User: The target is the RNA-binding protein KhpA, or possibly one domain of it: MTMKMLVETIVKPLVDHPGDVKVTQELCNGEIKYRLTVHPEDVGKVIGKQGKVAKAIRMLLYSVGHHNDENVTLEIQ
The starting binder is a nanobody, numbered sequentially along its chain: QVQLQESGGGLVQAGGSLRLSCAASGRSFIILKMGWYRQAPGKERELVATIHLLGTTKYADSVRGRFTIARDNAKNTVYLQMNSLNPEDTAVYYCNALVLLIKLKEVADYWGQGTQVTVSS

This is the structural model for those sequences.
């Protein structure tokens, strides 16, 4: 299972438009940047109350990235 | 809601082994991370081991090489195999799960009630 698949597995059950969920990755200056795009009406669902869902997703990506000696970030759009 | 049920604790002689289990049950949830913490009398609760949804593990230095955490995703269960136990491992061991509640779009930590592990010399 890839980090893209991890993000998709977490996000798709949360949203009303799972078909619009897209995760891309980009290597930028030694950093792996993951970009999550969802339907505009679903952005709040992915962020969650007080940003707690987004924070949890970022914590998982950061922990997995650190384990692999990778600098990883997540942007949610 | 999610409930955590722990099992496998008890009394064991030094050099022995125990296997702890923790099963999560409930509706409409995803377990993002599960793990074990422990608390000895007069000490603060400390991390023992964690395992993330992707299978990435982390161990406290004091248990690395002796303890193994494993996850059965189909059963939402985490196991802690504890080998080469010594008296310093005596503590209450707590299961913890970081859970995404799908319908509420919320993240919550759940804790078990704890299970005593006693290692006699």
């Amino acid at each position: 299972m890839t980090m893209k698949m991890l993000v998709e597995t977490i996000v798709k059950p949360l949203v009303d438009h799972p078909g619009d969920v897209k995760v891309t990755q980009e290597l930028c200056n030694g950093e792996i940047k993951y970009r999550l795009t969802v339907h505009p009406e679903d952005v709040g669902k992915v962020i969650g109350k007080q940003g707690k869902v987004a924070k949890a997703i970022r914590m998982l990506l950061y922990s997995v990235g650190h384990h692999n000696d990778e600098n990883v970030t997540l942007e949610i759009q | 809601q999610v409930q955590l049920q722990e099992s496998g604790g008890g009394l064991v002689q030094a050099g022995g082994s125990l296997r702890l289990s923790c099963a999560a049950s409930g509706r409409s949830f995803i377990i993002l991370k599960m793990g074990w913490y422990r608390q000895a009398p007069g000490k603060e609760r400390e991390l023992v081991a964690t395992i993330h949804l992707l299978g990435t593990t982390k161990y406290a230095d004091s248990v690395r090489g002796r303890f193994t955490i494993a996850r059965d995703n189909a059963k939402n269960t985490v196991y802690l195999q504890m080998n080469s136990l010594n008296p310093e491992d005596t503590a209450v061991y707590y299961c913890n799960a970081l859970v995404l509640l799908i319908k509420l779009k919320e993240v919550a930590d759940y804790w078990g009630q704890g299970t005593q592990v006693t290692v006699s010399s």
What is the site like?

Expert: It is mostly helical. The target offers hydrophobic side chains, including Leu6, Ile10, Pro13, Leu14, Val53, Ala56, Leu60 and Val64, along with polar Ser63 and His67 and the positively charged Lys45, Lys49 and Lys52. All structures here are models, so every effect on binding is a prediction, not a measurement.

User: What does mutating the binder's leucine 32 to proline, in CDR1, do?

Expert: Predicted affinity is lower. Neither the start nor this variant has a reliably modeled binding position, so contacts cannot explain the result. Proline restricts the backbone and may distort the loop.

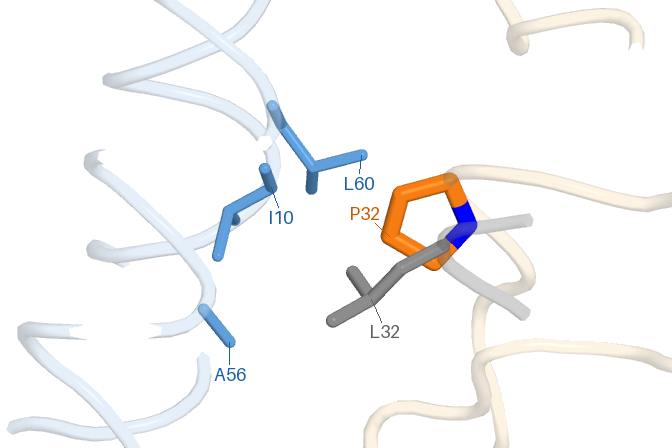
Leucine 32 to proline near the target's Ile10, Ala56 and Leu60, with the old side chain gray, the new one orange and target residues blue. In every panel, a dashed line is a polar contact in that particular model; the text goes by what most predictions agree on, which may be fewer bonds.

User: And leucine 53 to glycine, in CDR2?

Expert: Predicted binding is about the same. The binder's placement remains uncertain, so this says little about what the side chain could contribute in a settled complex.

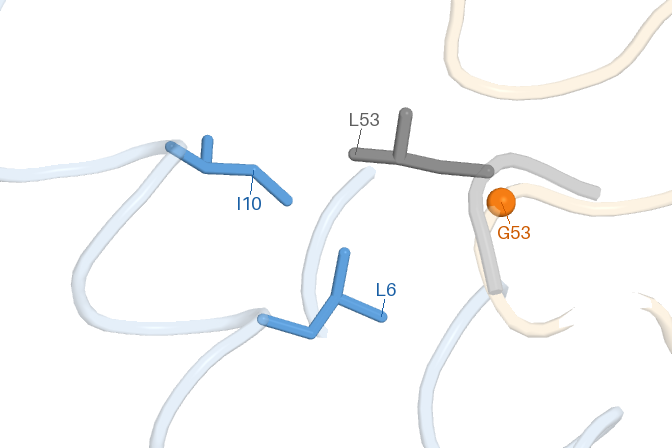
Leucine 53 to glycine near the target's Leu6 and Ile10.

User: What about leucine 32 to isoleucine together with threonine 57 to leucine, in CDR2?

Expert: The calculation disfavors the pair. There is still no dependable interface to inspect, and either mutation could be responsible.

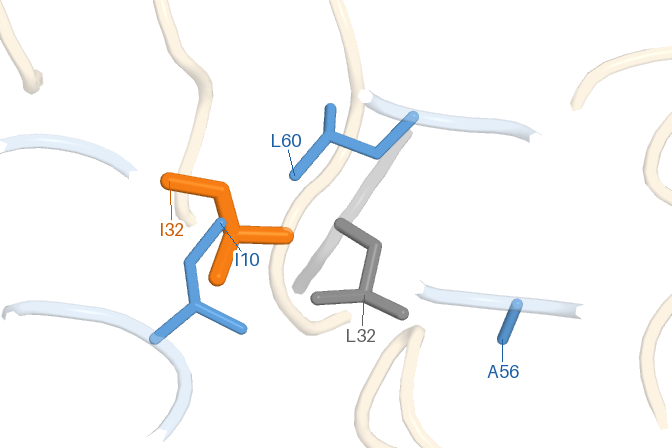
Leucine 32 to isoleucine near the target's Ile10, Ala56 and Leu60.

User: What about threonine 57 to serine?

Expert: The predicted effect is neutral. The binder's Ser57 makes no consistent contact with the target, which may be why dropping a methyl group matters little. The start remains the running best.

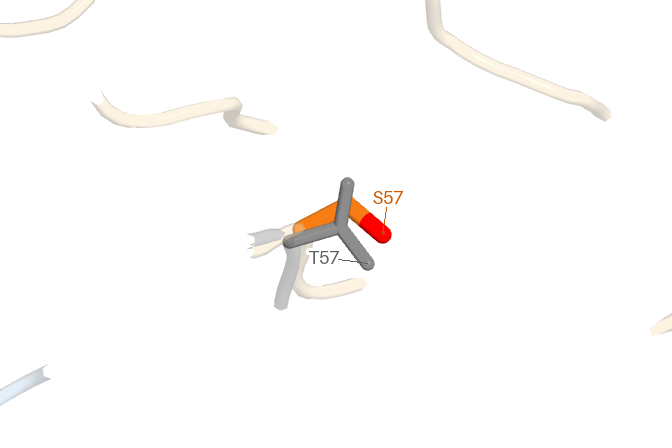
Threonine 57 to serine, with no target residue close enough to be drawn.

User: How does lysine 105 to tyrosine, in CDR3, fare?

Expert: Predicted affinity is higher, and this variant becomes the running best. The binder now has a defined position, with Tyr105 resting against the target's Leu14 and Lys45 and forming a backbone-to-backbone hydrogen bond with its Lys49. The aromatic ring probably suits leucine and the hydrocarbon stem of lysine, whereas the old positive charge may have been repelled.

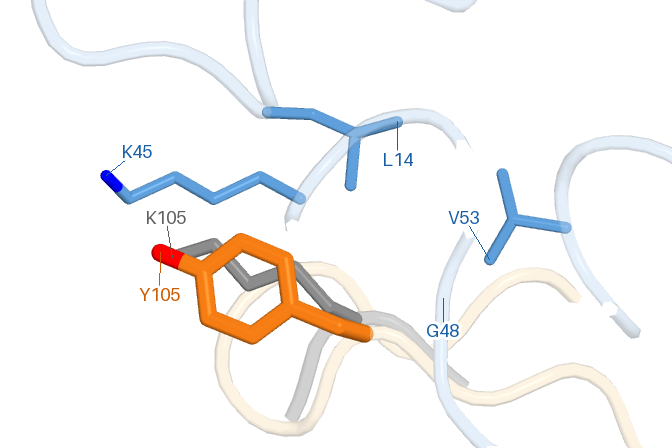
Lysine 105 to tyrosine among the target's Leu14, Lys45, Gly48 and Val53.

User: And tyrosine 105 to glutamate?

Expert: Predicted binding is weaker. The binder's Glu105 still touches the target's Lys45 but loses Leu14 and the hydrogen bond to Lys49. An opposite charge apparently cannot replace the ring's packing, so tyrosine stays.

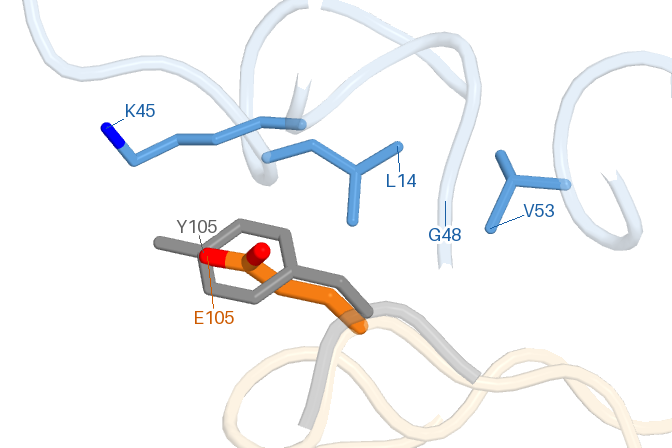
Tyrosine 105 to glutamate among the target's Leu14, Lys45, Gly48 and Val53.

User: What happens with leucine 53 to phenylalanine?

Expert: There is a large predicted loss. In the running best, the binder's Leu53 nestles against the target's Leu6 and Ile10, but with phenylalanine the complex has no reliable arrangement. The rigid ring may be too bulky for that spot.

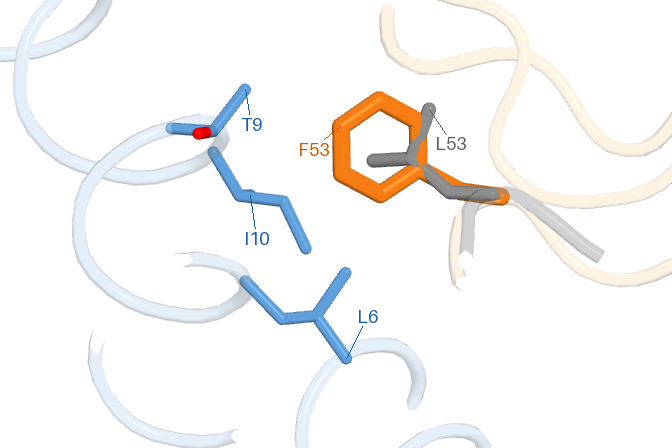
Leucine 53 to phenylalanine, laid onto the earlier design's pose, beside the target's Leu6, Thr9 and Ile10.

User: And threonine 56 to valine, in CDR2?

Expert: The calculation favors it, making it the running best. The binder's Thr56 touches the target's His67, and Val56 keeps that contact while adding Val64. Swapping a hydroxyl for a methyl preserves the shape and plausibly suits the hydrophobic neighbor better.

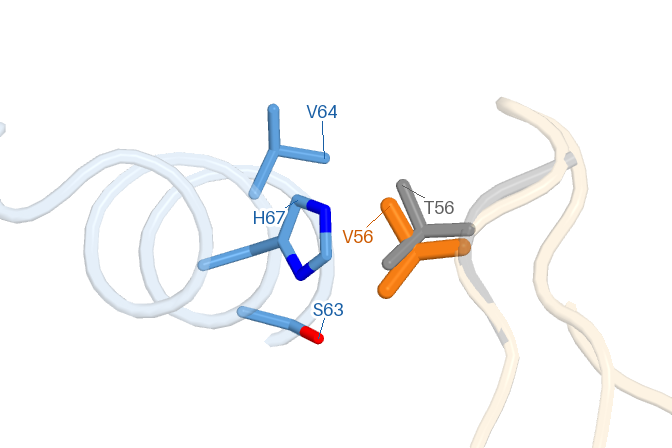
Threonine 56 to valine beside the target's Ser63, Val64 and His67.

User: What about isoleucine 102 to phenylalanine with glutamate 106 to isoleucine, both in CDR3?

Expert: The predicted effect is negative. The binder's Phe102 meets the target's Pro13 and Leu14, as isoleucine does. Its Ile106 still touches the target's Lys49 but cannot form glutamate's salt bridge, and its Val107 loses contact with the target's Lys52. The missing charge is a plausible cause, though the mutations are not separated.

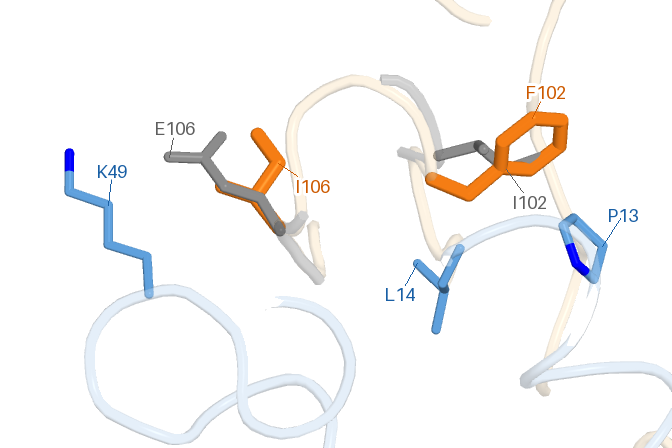
Isoleucine 102 to phenylalanine and glutamate 106 to isoleucine, with the target's Pro13, Leu14 and Lys49.

User: How about leucine 54 to valine, in CDR2?

Expert: Predicted affinity drops. The binder's Leu54 reaches the target's Met1, Met3, Leu6 and Val64, while Val54 retains only Met1 and Leu6. Valine branches close to the backbone, and that shape may fit poorly here.

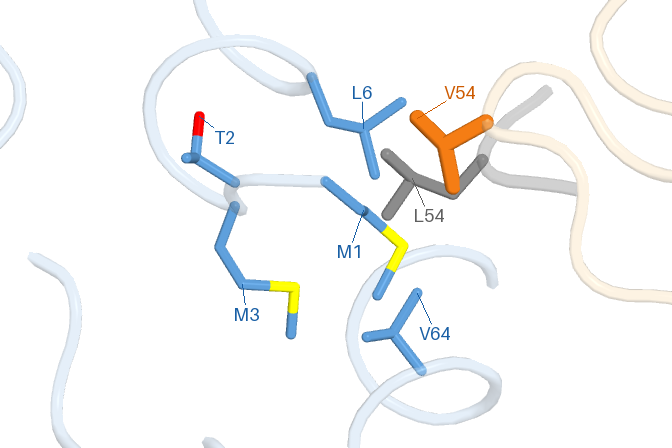
Leucine 54 to valine near the target's Met1, Met3, Leu6 and Val64.

User: And leucine 53 to glutamate with leucine 98 to alanine, in CDR3?

Expert: The pair is strongly disfavored by the calculation, and the binder no longer settles into a clear position. Its Leu98 only grazes the target's Met59 in the running best, so the likelier cause is the charge placed where Leu53 meets the target's hydrophobic Leu6 and Ile10. Alanine's share remains unknown.

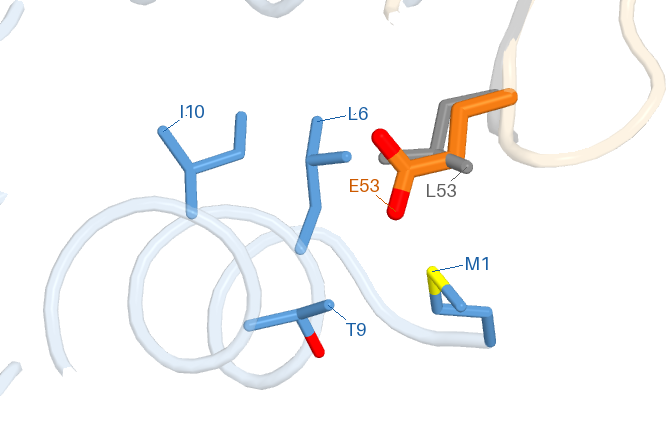
Leucine 53 to glutamate, laid onto the earlier design's pose, near the target's Leu6, Thr9 and Ile10.

User: What does glutamate 106 to aspartate do?

Expert: Predicted binding is stronger, and aspartate joins the running best. The binder's Asp106 still lies against the target's Lys49, but the salt bridge moves from Lys49 to Lys52. The shorter side chain may place its charge better, enough to outweigh the binder's Ile102 losing contact with the target's Leu14.

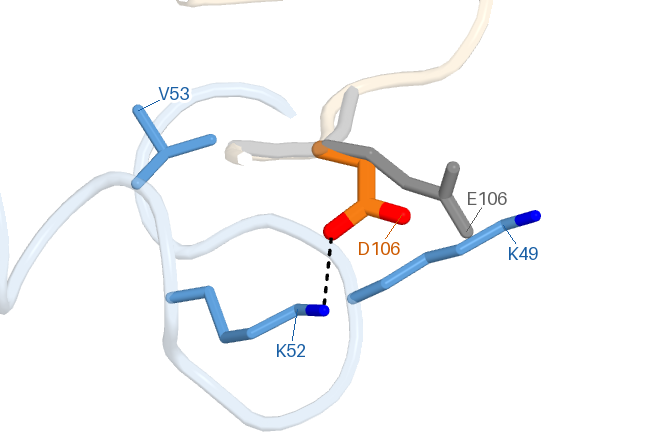
Glutamate 106 to aspartate beside the target's Lys49, Lys52 and Val53.

User: What about leucine 54 to proline with leucine 104 to glutamate, in CDR3?

Expert: Together they give a predicted gain, and both carry forward. The binder's Pro54 keeps the target's Leu6 and Val64 but gives up Met1 and Met3, while its residue 104 only brushes the target's Lys49 before and after. These contacts do not explain the gain. Proline may stiffen the loop, or glutamate may suit the nearby positive charge.

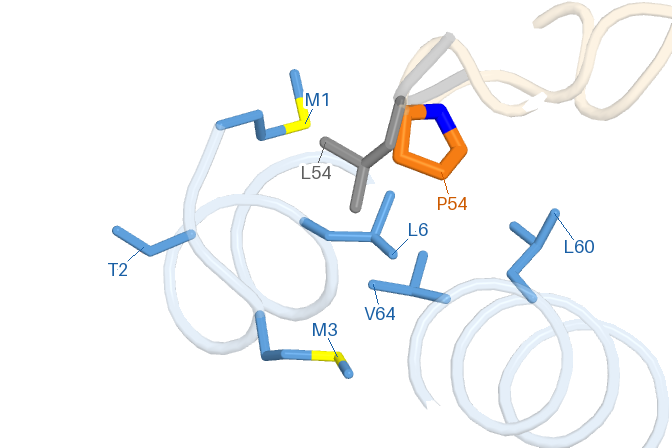
Leucine 54 to proline near the target's Met1, Met3, Leu6 and Val64.

User: And leucine 100 to tryptophan, in CDR3?

Expert: Predicted affinity is much lower. The binder's Leu100 sits against the target's Leu14 and Val53, and with tryptophan the modeled placement becomes unreliable. The space probably cannot take so large a side chain.

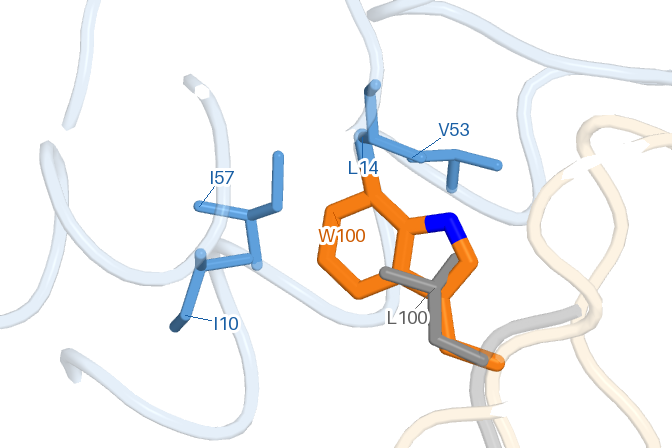
Leucine 100 to tryptophan among the target's Ile10, Leu14, Val53 and Ile57.

User: How does leucine 53 to isoleucine fare with glutamate 104 to leucine?

Expert: Predicted binding is far weaker. The binder's Ile53 keeps the target's Leu6 but loses Ile10, and its Leu104 lacks even glutamate's light touch on the target's Lys49. Altered branching, the lost negative charge or both could be responsible.

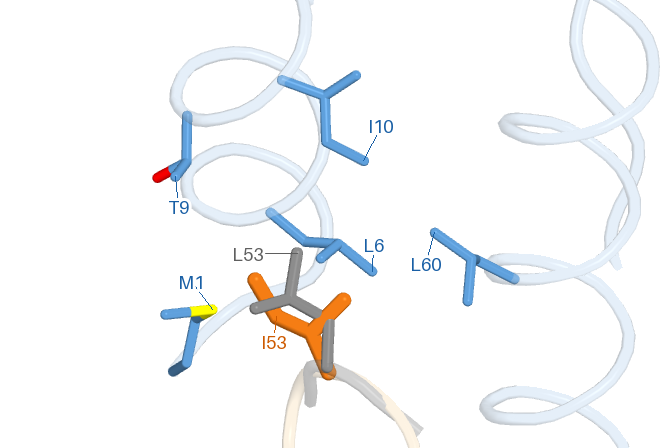
Leucine 53 to isoleucine near the target's Leu6, Thr9, Ile10 and Leu60.

User: And valine 56 to isoleucine?

Expert: Predicted affinity is essentially unchanged. Either side chain meets the target's Val64 and His67, so the extra carbon seems to add little. The running best keeps valine.

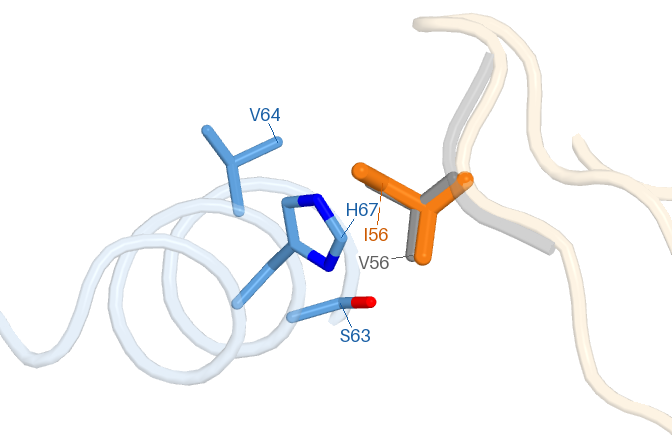
Valine 56 to isoleucine beside the target's Ser63, Val64 and His67.

User: What about leucine 100 to tyrosine?

Expert: The predicted effect is strongly negative. The binder's Tyr100 keeps the target's Leu14 and Val53 and adds a hydrogen bond to the backbone of its Lys45, but the interface shifts. The binder's Ile30, Lys33 and Pro54 pick up the target's Leu14, Leu60 and Thr9, respectively. Meanwhile, the binder's Leu32 loses the target's Ile10, and its Leu53 loses Leu6 and Ile10. As with tryptophan, bulk probably disrupts the fit, and the new contacts do not compensate.

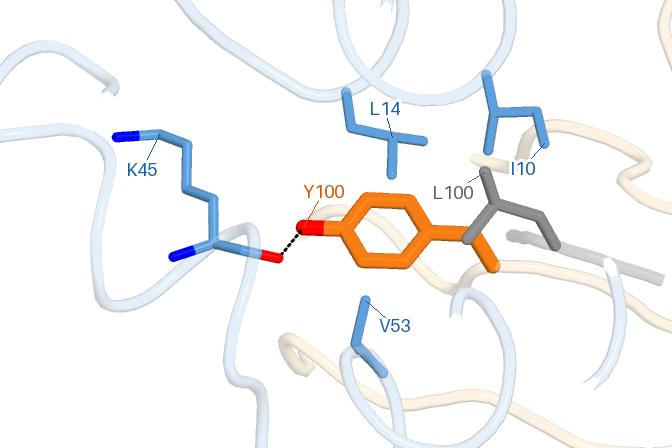
Leucine 100 to tyrosine among the target's Ile10, Leu14, Lys45 and Val53.

User: And histidine 52 to leucine, in CDR2, with leucine 98 to phenylalanine?

Expert: The calculation favors this variant, which becomes the running best. The binder's Leu52 keeps histidine's contact with the target's Leu60 and adds Ser63. Its Phe98 rests on the target's Ala56, where leucine merely skims Met59. The binder's Leu32 and Val107 give up the target's Leu60 and Ala56, respectively. Better hydrophobic coverage of this helix may explain the gain, but neither mutation can be credited alone.

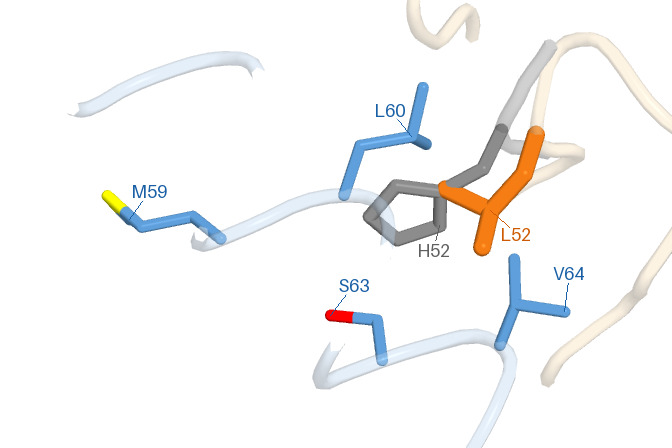
Histidine 52 to leucine near the target's Met59, Leu60, Ser63 and Val64.

User: Which design is best overall?

Expert: That variant is, with a confidently modeled interface and much stronger predicted binding than the start. It carries Leu52, Pro54, Val56, Phe98, Glu104, Tyr105 and Asp106: QVQLQESGGGLVQAGGSLRLSCAASGRSFIILKMGWYRQAPGKERELVATILLPGVTKYADSVRGRFTIARDNAKNTVYLQMNSLNPEDTAVYYCNAFVLLIKEYDVADYWGQGTQVTVSS

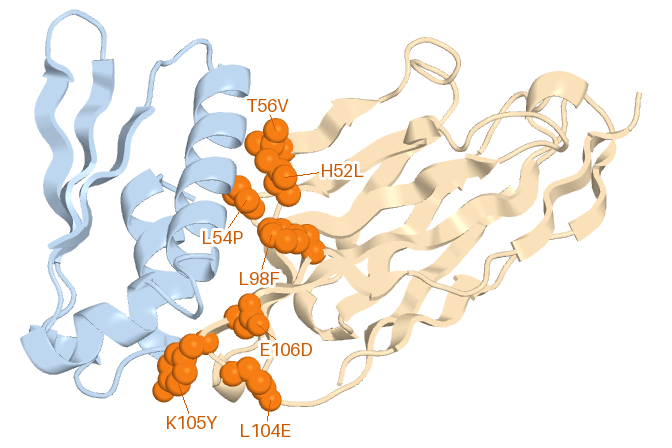
The whole final complex, with the target pale blue, the binder pale orange and side chains that differ from the start as orange spheres.

User: What does this target want from a binder?

Expert: The predictions favor closely fitted hydrophobic side chains across its helices. The binder's Leu53, against the target's Leu6 and Ile10, and its Leu100, against Leu14 and Val53, look especially sensitive once the complex is defined. Around them, the binder's Ile30, Leu32, Ile102 and Val107 help cover the target's Ile10, Pro13, Leu14 and Val53. Valine or isoleucine at binder position 56 suits the target's Val64 and His67. The binder's Leu52, Pro54 and Phe98 extend the coverage, though each arrives with another mutation.

Near the target's lysines, the calculation favors tyrosine at binder position 105 and aspartate at 106, with glutamate at 104 a less certain preference. It argues against large aromatics at binder positions 53 and 100, valine at 54, proline at 32 and a charged residue at 105. With less certainty, it also disfavors glutamate or isoleucine at 53 and removing the negative charge at 106.